Mutating a minibinder against bacterial dTTP/UTP pyrophosphatase

Target sequence: MKIILASESKRRKDLLEKINLKFDVVNSLFDENSININHKNPEKYCSYLAFKKAEKISEKYQGCLVIGSDTIVYHKNKIIGKPKNKEDAIKQLTILSNSQHIVYTAVHIINKNLKINECFIDSTYVTFNKLNNKDIEYYIDNYQPYDKAGSYGIQDWSSVFVKKIDGCFYNVVGFPLPKFYKLLHKILLKNN

Starting binder, 64 residues: MEQEISERLYELLEEVAEEDPDASEFYIRVTAKELLLFHWDEDLDEELVDALLKPVAAQFFAER

Here is the predicted structure of the unmutated complex.
Amino acid sequence: MKIILASESKRRKDLLEKINLKFDVVNSLFDENSININHKNPEKYCSYLAFKKAEKISEKYQGCLVIGSDTIVYHKNKIIGKPKNKEDAIKQLTILSNSQHIVYTAVHIINKNLKINECFIDSTYVTFNKLNNKDIEYYIDNYQPYDKAGSYGIQDWSSVFVKKIDGCFYNVVGFPLPKFYKLLHKILLKNN
Amino acid sequence: MEQEISERLYELLEEVAEEDPDASEFYIRVTAKELLLFHWDEDLDEELVDALLKPVAAQFFAER
């Protein structure tokens, strides 16, 4: 059964390659800005975006197992998006300093011909150390985290910001490999 | 509440089918379910939604 990752994320591609999955990459062509980020339920927001990324691709590739995914940062009852500029990135990292936030990643798997519609969400609690302004500016200037919710990528220099992780590390990177692998094998066994 | 969910599911099936006349029955069902879950104020049990959707979708497609 052919597998398609409906994502532009290099991180998700790299993560799926880490478990030796054979798959093709297709751009989801879904405009995330068409959905209001101020949704009061972060899990519903994340899960719906994961669905929308897989939805149209699954109609085009009806015999394929299509994977859509979305990752958000949630802190003090707000979904934290990608920073608009350096000033916004500093603000986001300052807000996350010396506190705990939640990273949600939703995964949605669709195969039209086999009538597969499976989804899950994973959550990881991330606690930051108290951050000083020099480190925040150094990180932003050298790693340019403008494509990342919460202005950080856990796999780079920002690892020094992290005090503790409670949950799946790969969920924080952008794809919860353990839960996905378990679900994938369940799907493949059932449709053997 | 179950009647209200069923009525909304039927409305969503209509909306999805009207927006994409060439869509498969599977696409219409899945999209209607996900739209319901996204917009509904409370957290719904997905097993309950699936159980309600089955007869609602059967009726909808039999009439179409």

The site on the bacterial dTTP/UTP pyrophosphatase spans a helical face (K44, Y48, F51, E55, E59), neighbouring strands (H108, I110, K115, N117) and a loop (I35, H39, K40, N41). The binder lays its second helix across this surface, with a loop at each end adding polar contacts. All structures and binding outcomes here are computed predictions, not assay measurements. Mutations always refer to the binder, and each step starts from the best design so far.

Step 1. E46I replaces a glutamate in helix 3 that only grazes target C119. Predicted affinity is about the same, and the starting design stays. The isoleucine finds no lasting partner, which suggests the position lies outside the working interface. Binder D43 also loses its salt bridge to target K44, at no evident cost.

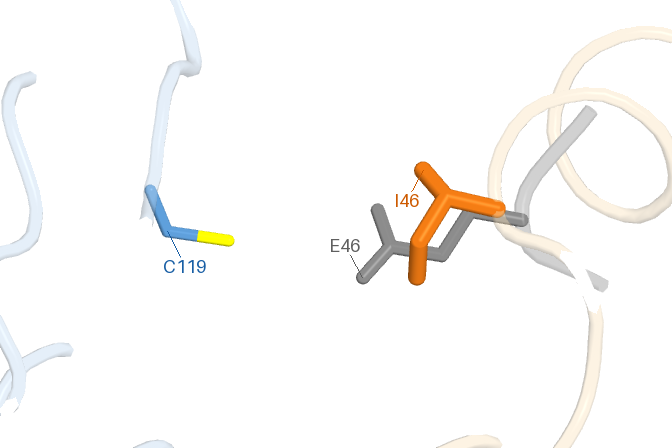
E46I near target C119, with the old side chain in gray, the new one in orange and the target residue in blue. The close-ups each come from a single predicted structure, whose polar contacts are dashed; the text follows the consensus of the predictions, so the two can differ.

Step 2. V30N changes a helix 2 valine that rests against target F51 and N117. The mutation is expected to reduce affinity and is dropped. The variant cannot be placed reliably, so its contacts are unknown. Asparagine is close to valine in size, but its polar amide is probably a poor partner for the target's phenyl ring.

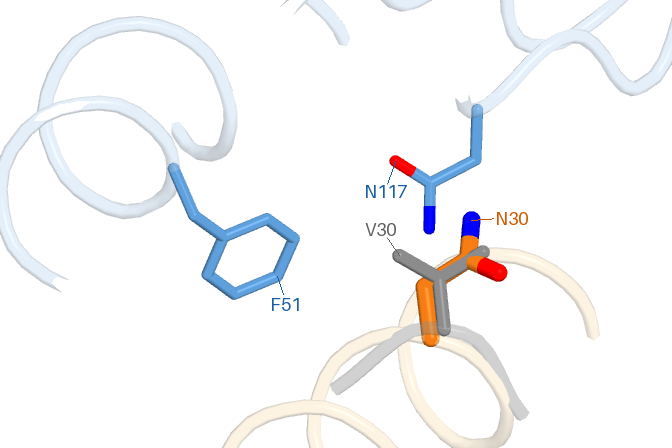
V30N with target F51 and N117.

Step 3. K33H alters a helix 2 lysine in marginal contact with target N117. The variant ranks lower, so lysine stays. No dependable binding geometry emerges, and the lysine's slight contact does not explain the loss.

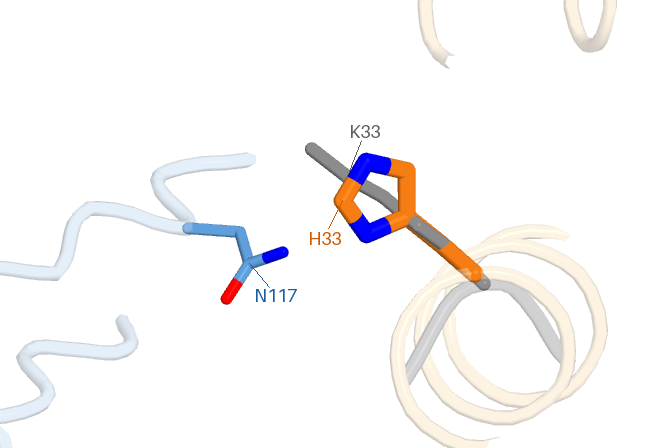
K33H beside target N117.

Step 4. F26I replaces a phenylalanine near the start of helix 2 that nestles among target I110, K112 and K115. Predicted affinity decreases sharply, and the mutation is discarded. The variant's position on the target is uncertain. A flat ring can lie against isoleucine and the hydrocarbon stems of lysines, and a shorter, branched side chain probably cannot cover the same surface.

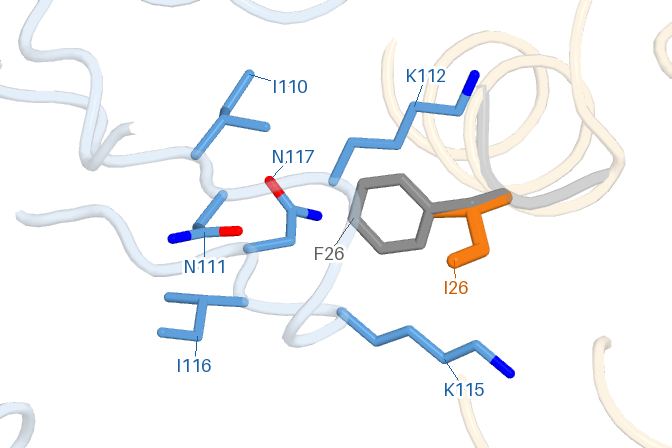
F26I laid onto the earlier design's pose, near target I110, K112 and K115.

Step 5. D20E+T31S changes a loop aspartate with no stable target contact and a helix 2 threonine that brushes target F51 and E55. The predicted effect is positive, and both mutations are carried forward. Binder E20 forms a salt bridge with target K56, and binder S31 hydrogen-bonds to target E55. Elsewhere, hydrogen bonds appear from the binder's S24 backbone to target E59 and from binder E34 to target N117, while the one from binder D43 to target N41 disappears. Glutamate's longer reach and serine's smaller bulk may each help, but their contributions cannot be separated.

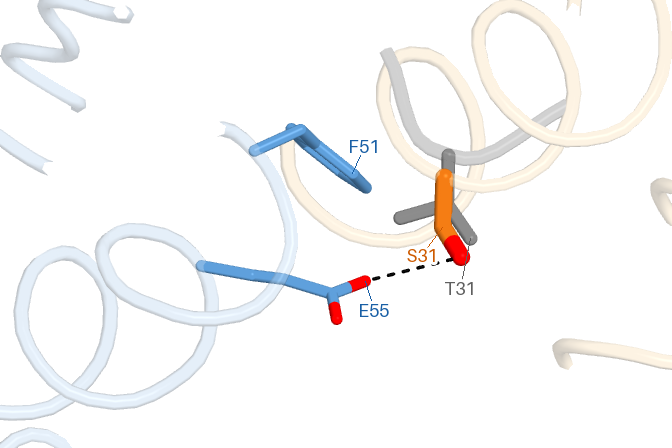
T31S with target F51 and E55.

Step 6. F26L puts leucine in place of the ring that contacts target I110, K112 and K115. This is expected to be a much weaker binder, and phenylalanine is retained. The modelled complex is too uncertain to show new contacts. Both leucine and isoleucine are hydrophobic, so this patch seems to need the ring's size or shape as well.

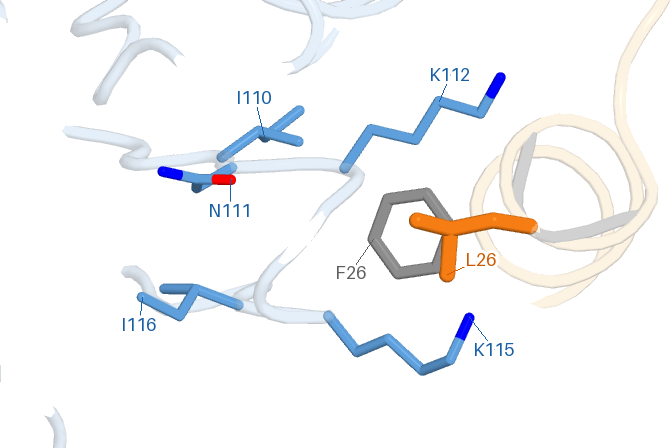
F26L overlaid on the earlier design's pose, with target I110, K112 and K115.

Step 7. E20I+D43N replaces two acidic loop residues that form salt bridges with target K56 and K44, respectively. Predicted affinity decreases, and neither mutation is kept. Binder I20 has no persistent contact, while binder N43 hydrogen-bonds to target N41. Binder S24 loses its hydrogen bonds to target E59, and the binder's L37 backbone loses its bond to target K44. Giving up negative charge near target lysines may contribute, though neither mutation can be blamed alone.

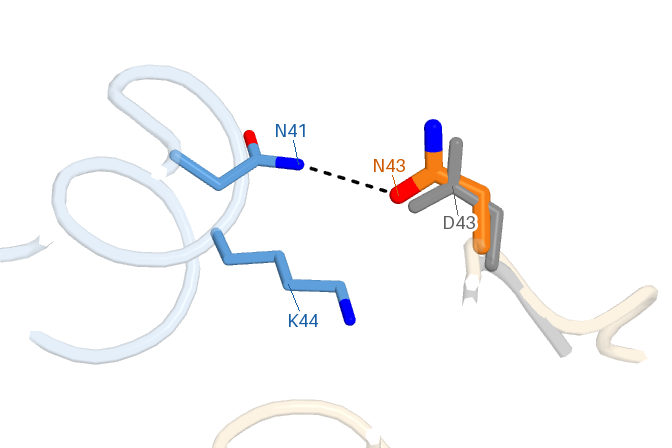
D43N with target N41 and K44.

Step 8. E19A shortens a helix 1 glutamate that has no regular contact with the target. The predicted effect is neutral, and the best design so far is unchanged. Alanine makes no steady contact either. The hydrogen bonds from binder S24 to target E59 drop out, as does the contact of binder F38 with target I35, suggesting that these particular interactions are dispensable.

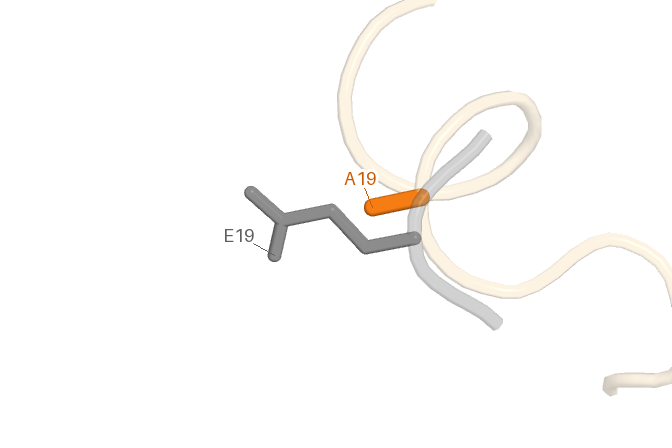
E19A, with no target residue close enough to be drawn.

Step 9. E34Y changes a glutamate in the middle of helix 2 that lies against target Y48, F51 and H108 and hydrogen-bonds to target N117. The variant ranks far lower and is set aside. It has no reliable bound arrangement. Although the surroundings are aromatic, tyrosine may be too bulky for the space, and it is unlikely to reproduce the carboxylate's hydrogen bond.

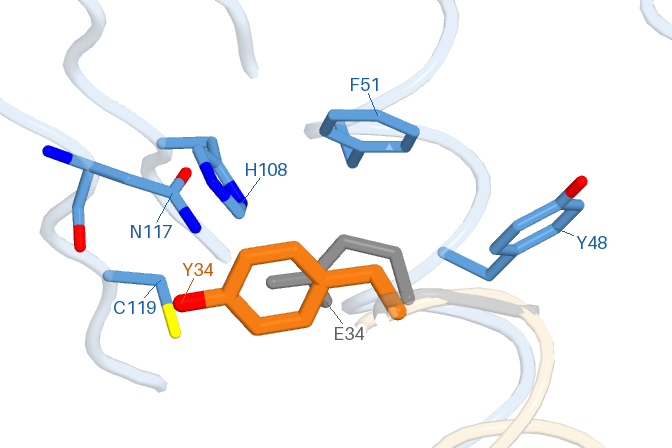
E34Y laid onto the earlier design's pose, among target Y48, F51, H108 and N117.

Step 10. S31L+L35I alters two helix 2 residues, the serine bonded to target E55 and the leucine resting on target Y48. The pair is expected to reduce affinity greatly and is not adopted. New contacts cannot be assigned with confidence. Leucine at position 31 adds bulk and removes a hydroxyl, while isoleucine at 35 branches close to the backbone. Either could keep the helix from settling against the target.

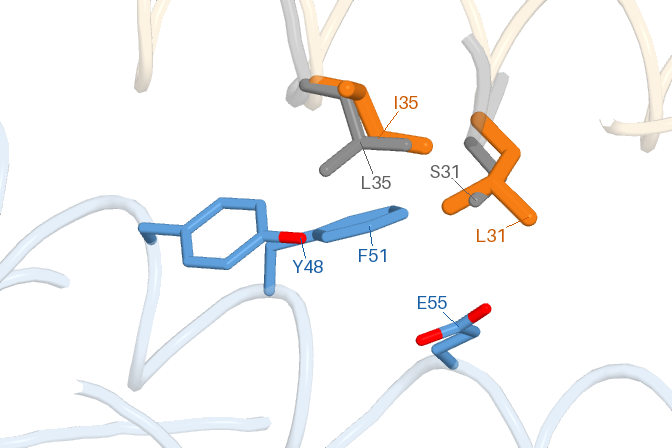
S31L+L35I with target Y48, F51 and E55.

Step 11. F38Q replaces a phenylalanine near the end of helix 2, surrounded by target I35, H39, K44, Y45 and Y48 and joined to target H39 by a backbone hydrogen bond. The predicted effect is strongly negative, so phenylalanine stays. The variant's placement is unresolved. The ring appears to fill a pocket between the target's loop and helix, which a flexible, polar glutamine would do poorly.

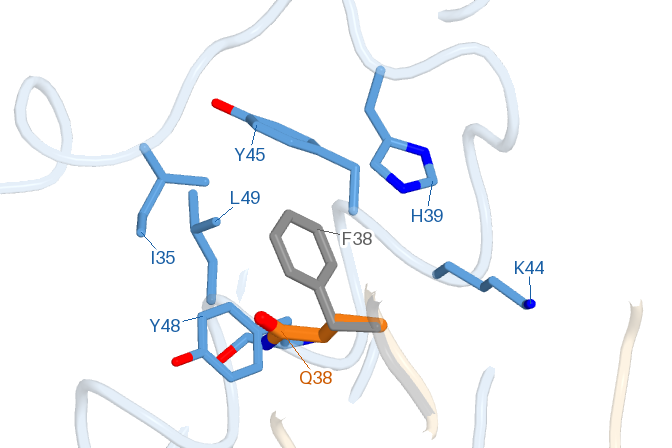
F38Q overlaid on the earlier design's pose, with target I35, H39, K44, Y45 and Y48.

Step 12. F38I swaps the same ring, in its pocket beside target Y45 and Y48, for a branched hydrocarbon. Predicted affinity decreases steeply, and the mutation is dropped. Again there is no trustworthy geometry to inspect. Hydrophobicity alone seems insufficient, probably because isoleucine lacks the ring's reach and flat face.

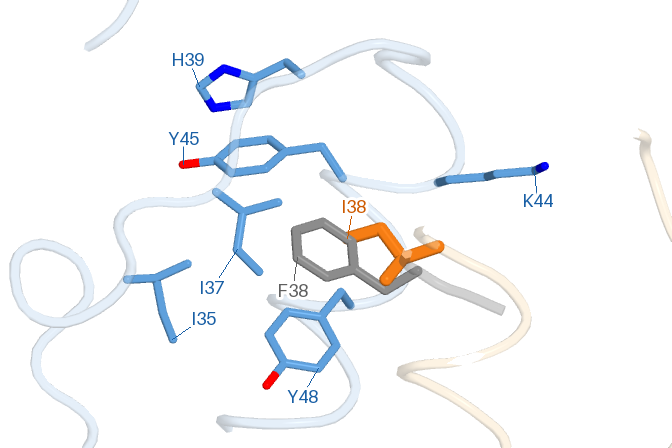
F38I among target I35, H39, K44, Y45 and Y48.

Step 13. Y27R+D43Q changes a helix 2 tyrosine and a loop aspartate. The tyrosine lies along target E55, K56 and E59 and hydrogen-bonds to the first of these, while the aspartate pairs with target K44. The variant ranks about level with the best design so far and is not carried forward. Binder R27 contacts both target glutamates and forms a salt bridge with target E55, while binder Q43 only skims target N41 and K44. Binder E20 loses its salt bridge to target K56, and binder S24 its bonds to target E59. The new charge pair may offset these losses, or the lost contacts may matter little.

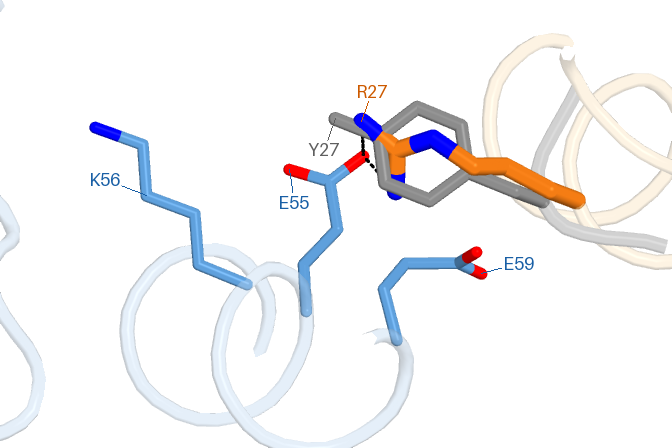
Y27R with target E55, K56 and E59.

Step 14. F38S puts a small hydroxyl side chain in place of the ring enclosed by target I35, H39, K44, Y45 and Y48. The variant is expected to be a far weaker binder and is discarded. Its contacts cannot be read reliably, but serine would presumably leave the pocket mostly empty. Together with glutamine and isoleucine, it points to a need for a large ring here.

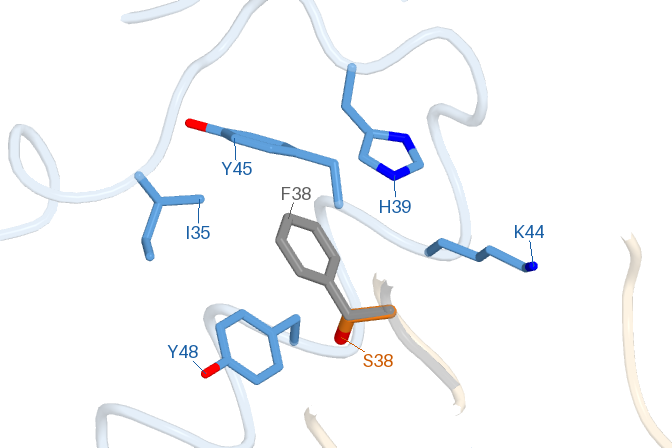
F38S laid onto the earlier design's pose, with target I35, H39, K44, Y45 and Y48.

Step 15. F26H+V30E changes the helix 2 ring that meets target I110, K112 and K115, along with the valine that meets target F51 and N117. The pair ranks much lower, and neither mutation is kept. The prediction offers no convincing placement. Histidine is aromatic but smaller and more polar than phenylalanine, and glutamate would bring charge against a nonpolar ring. Both plausibly disrupt hydrophobic packing, in unknown proportions.

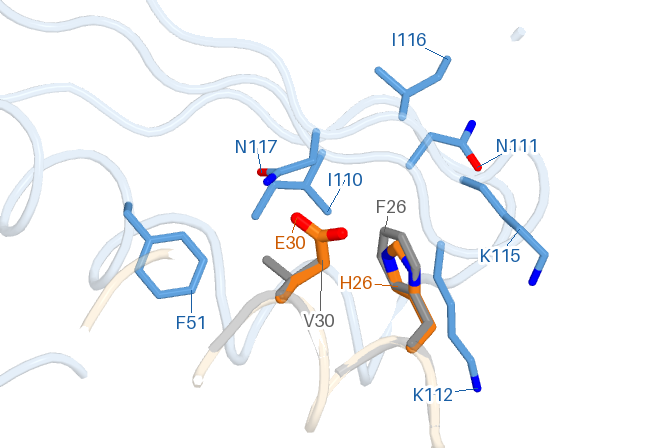
F26H+V30E overlaid on the earlier design's pose, with target F51, I110, K112, K115 and N117.

Step 16. L35A trims the helix 2 leucine that leans on target Y48. The mutation is expected to enhance affinity greatly, and it is kept. Alanine makes only slight contact with target Y48, and binder Y27 loses its hydrogen bond to target E55, so the contacts do not explain the gain. One possibility is that a small, helix-favoring residue lets helix 2 sit more comfortably against the target's tyrosine. That would fit step 10, although isoleucine was never tested alone.

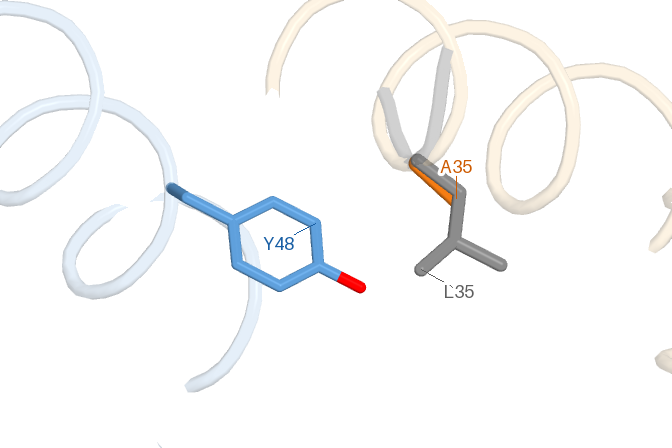
L35A beside target Y48.

The best design overall is D20E+T31S+L35A. It ranks far higher than the starting design, and its interface is predicted with confidence.

Final sequence: MEQEISERLYELLEEVAEEEPDASEFYIRVSAKEALLFHWDEDLDEELVDALLKPVAAQFFAER

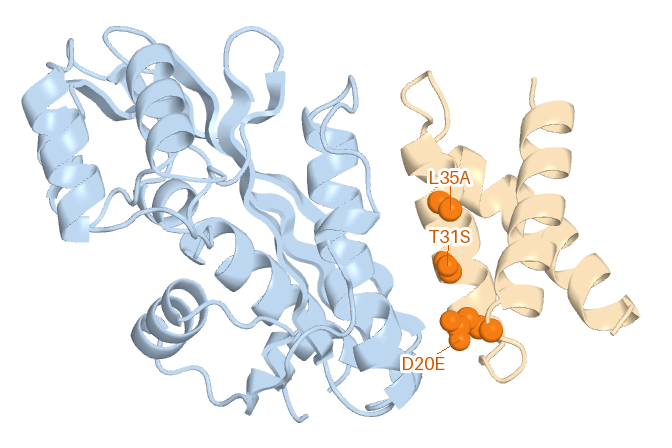
The final complex, with the target in pale blue, the binder in pale orange and the side chains that differ from the start as orange spheres.

Against this target, the predictions favor a binder helix anchored by a phenylalanine near each end. Binder F26 covers target I110, K112 and K115, while binder F38 fills the pocket formed by target I35, H39, K44, Y45 and Y48. Between them, the favored binder residues are a compact, nonpolar V30 against target F51, and E34 within hydrogen-bonding reach of target N117.

Small side chains are favored where the binder faces the target helix at positions 31 and 35. Alanine at 35 is the only mutation that raises predicted affinity on its own. Serine at 31, bonded to target E55, is supported only jointly with glutamate at 20, which reaches target K56. At the edges, binder Y27 lies along target E55 and E59, acidic binder D41 and D43 meet target K40 and K44, and the binder backbone also holds target K44. Several peripheral polar contacts can be lost with little predicted change.

The predictions argue against aliphatic or polar replacements for either phenylalanine, a polar residue at binder position 30, histidine at 33, tyrosine at 34, and leucine at 31 combined with isoleucine at 35. They also caution against judging a design by contacts alone, since the largest predicted gain comes with a side chain that touches the target less.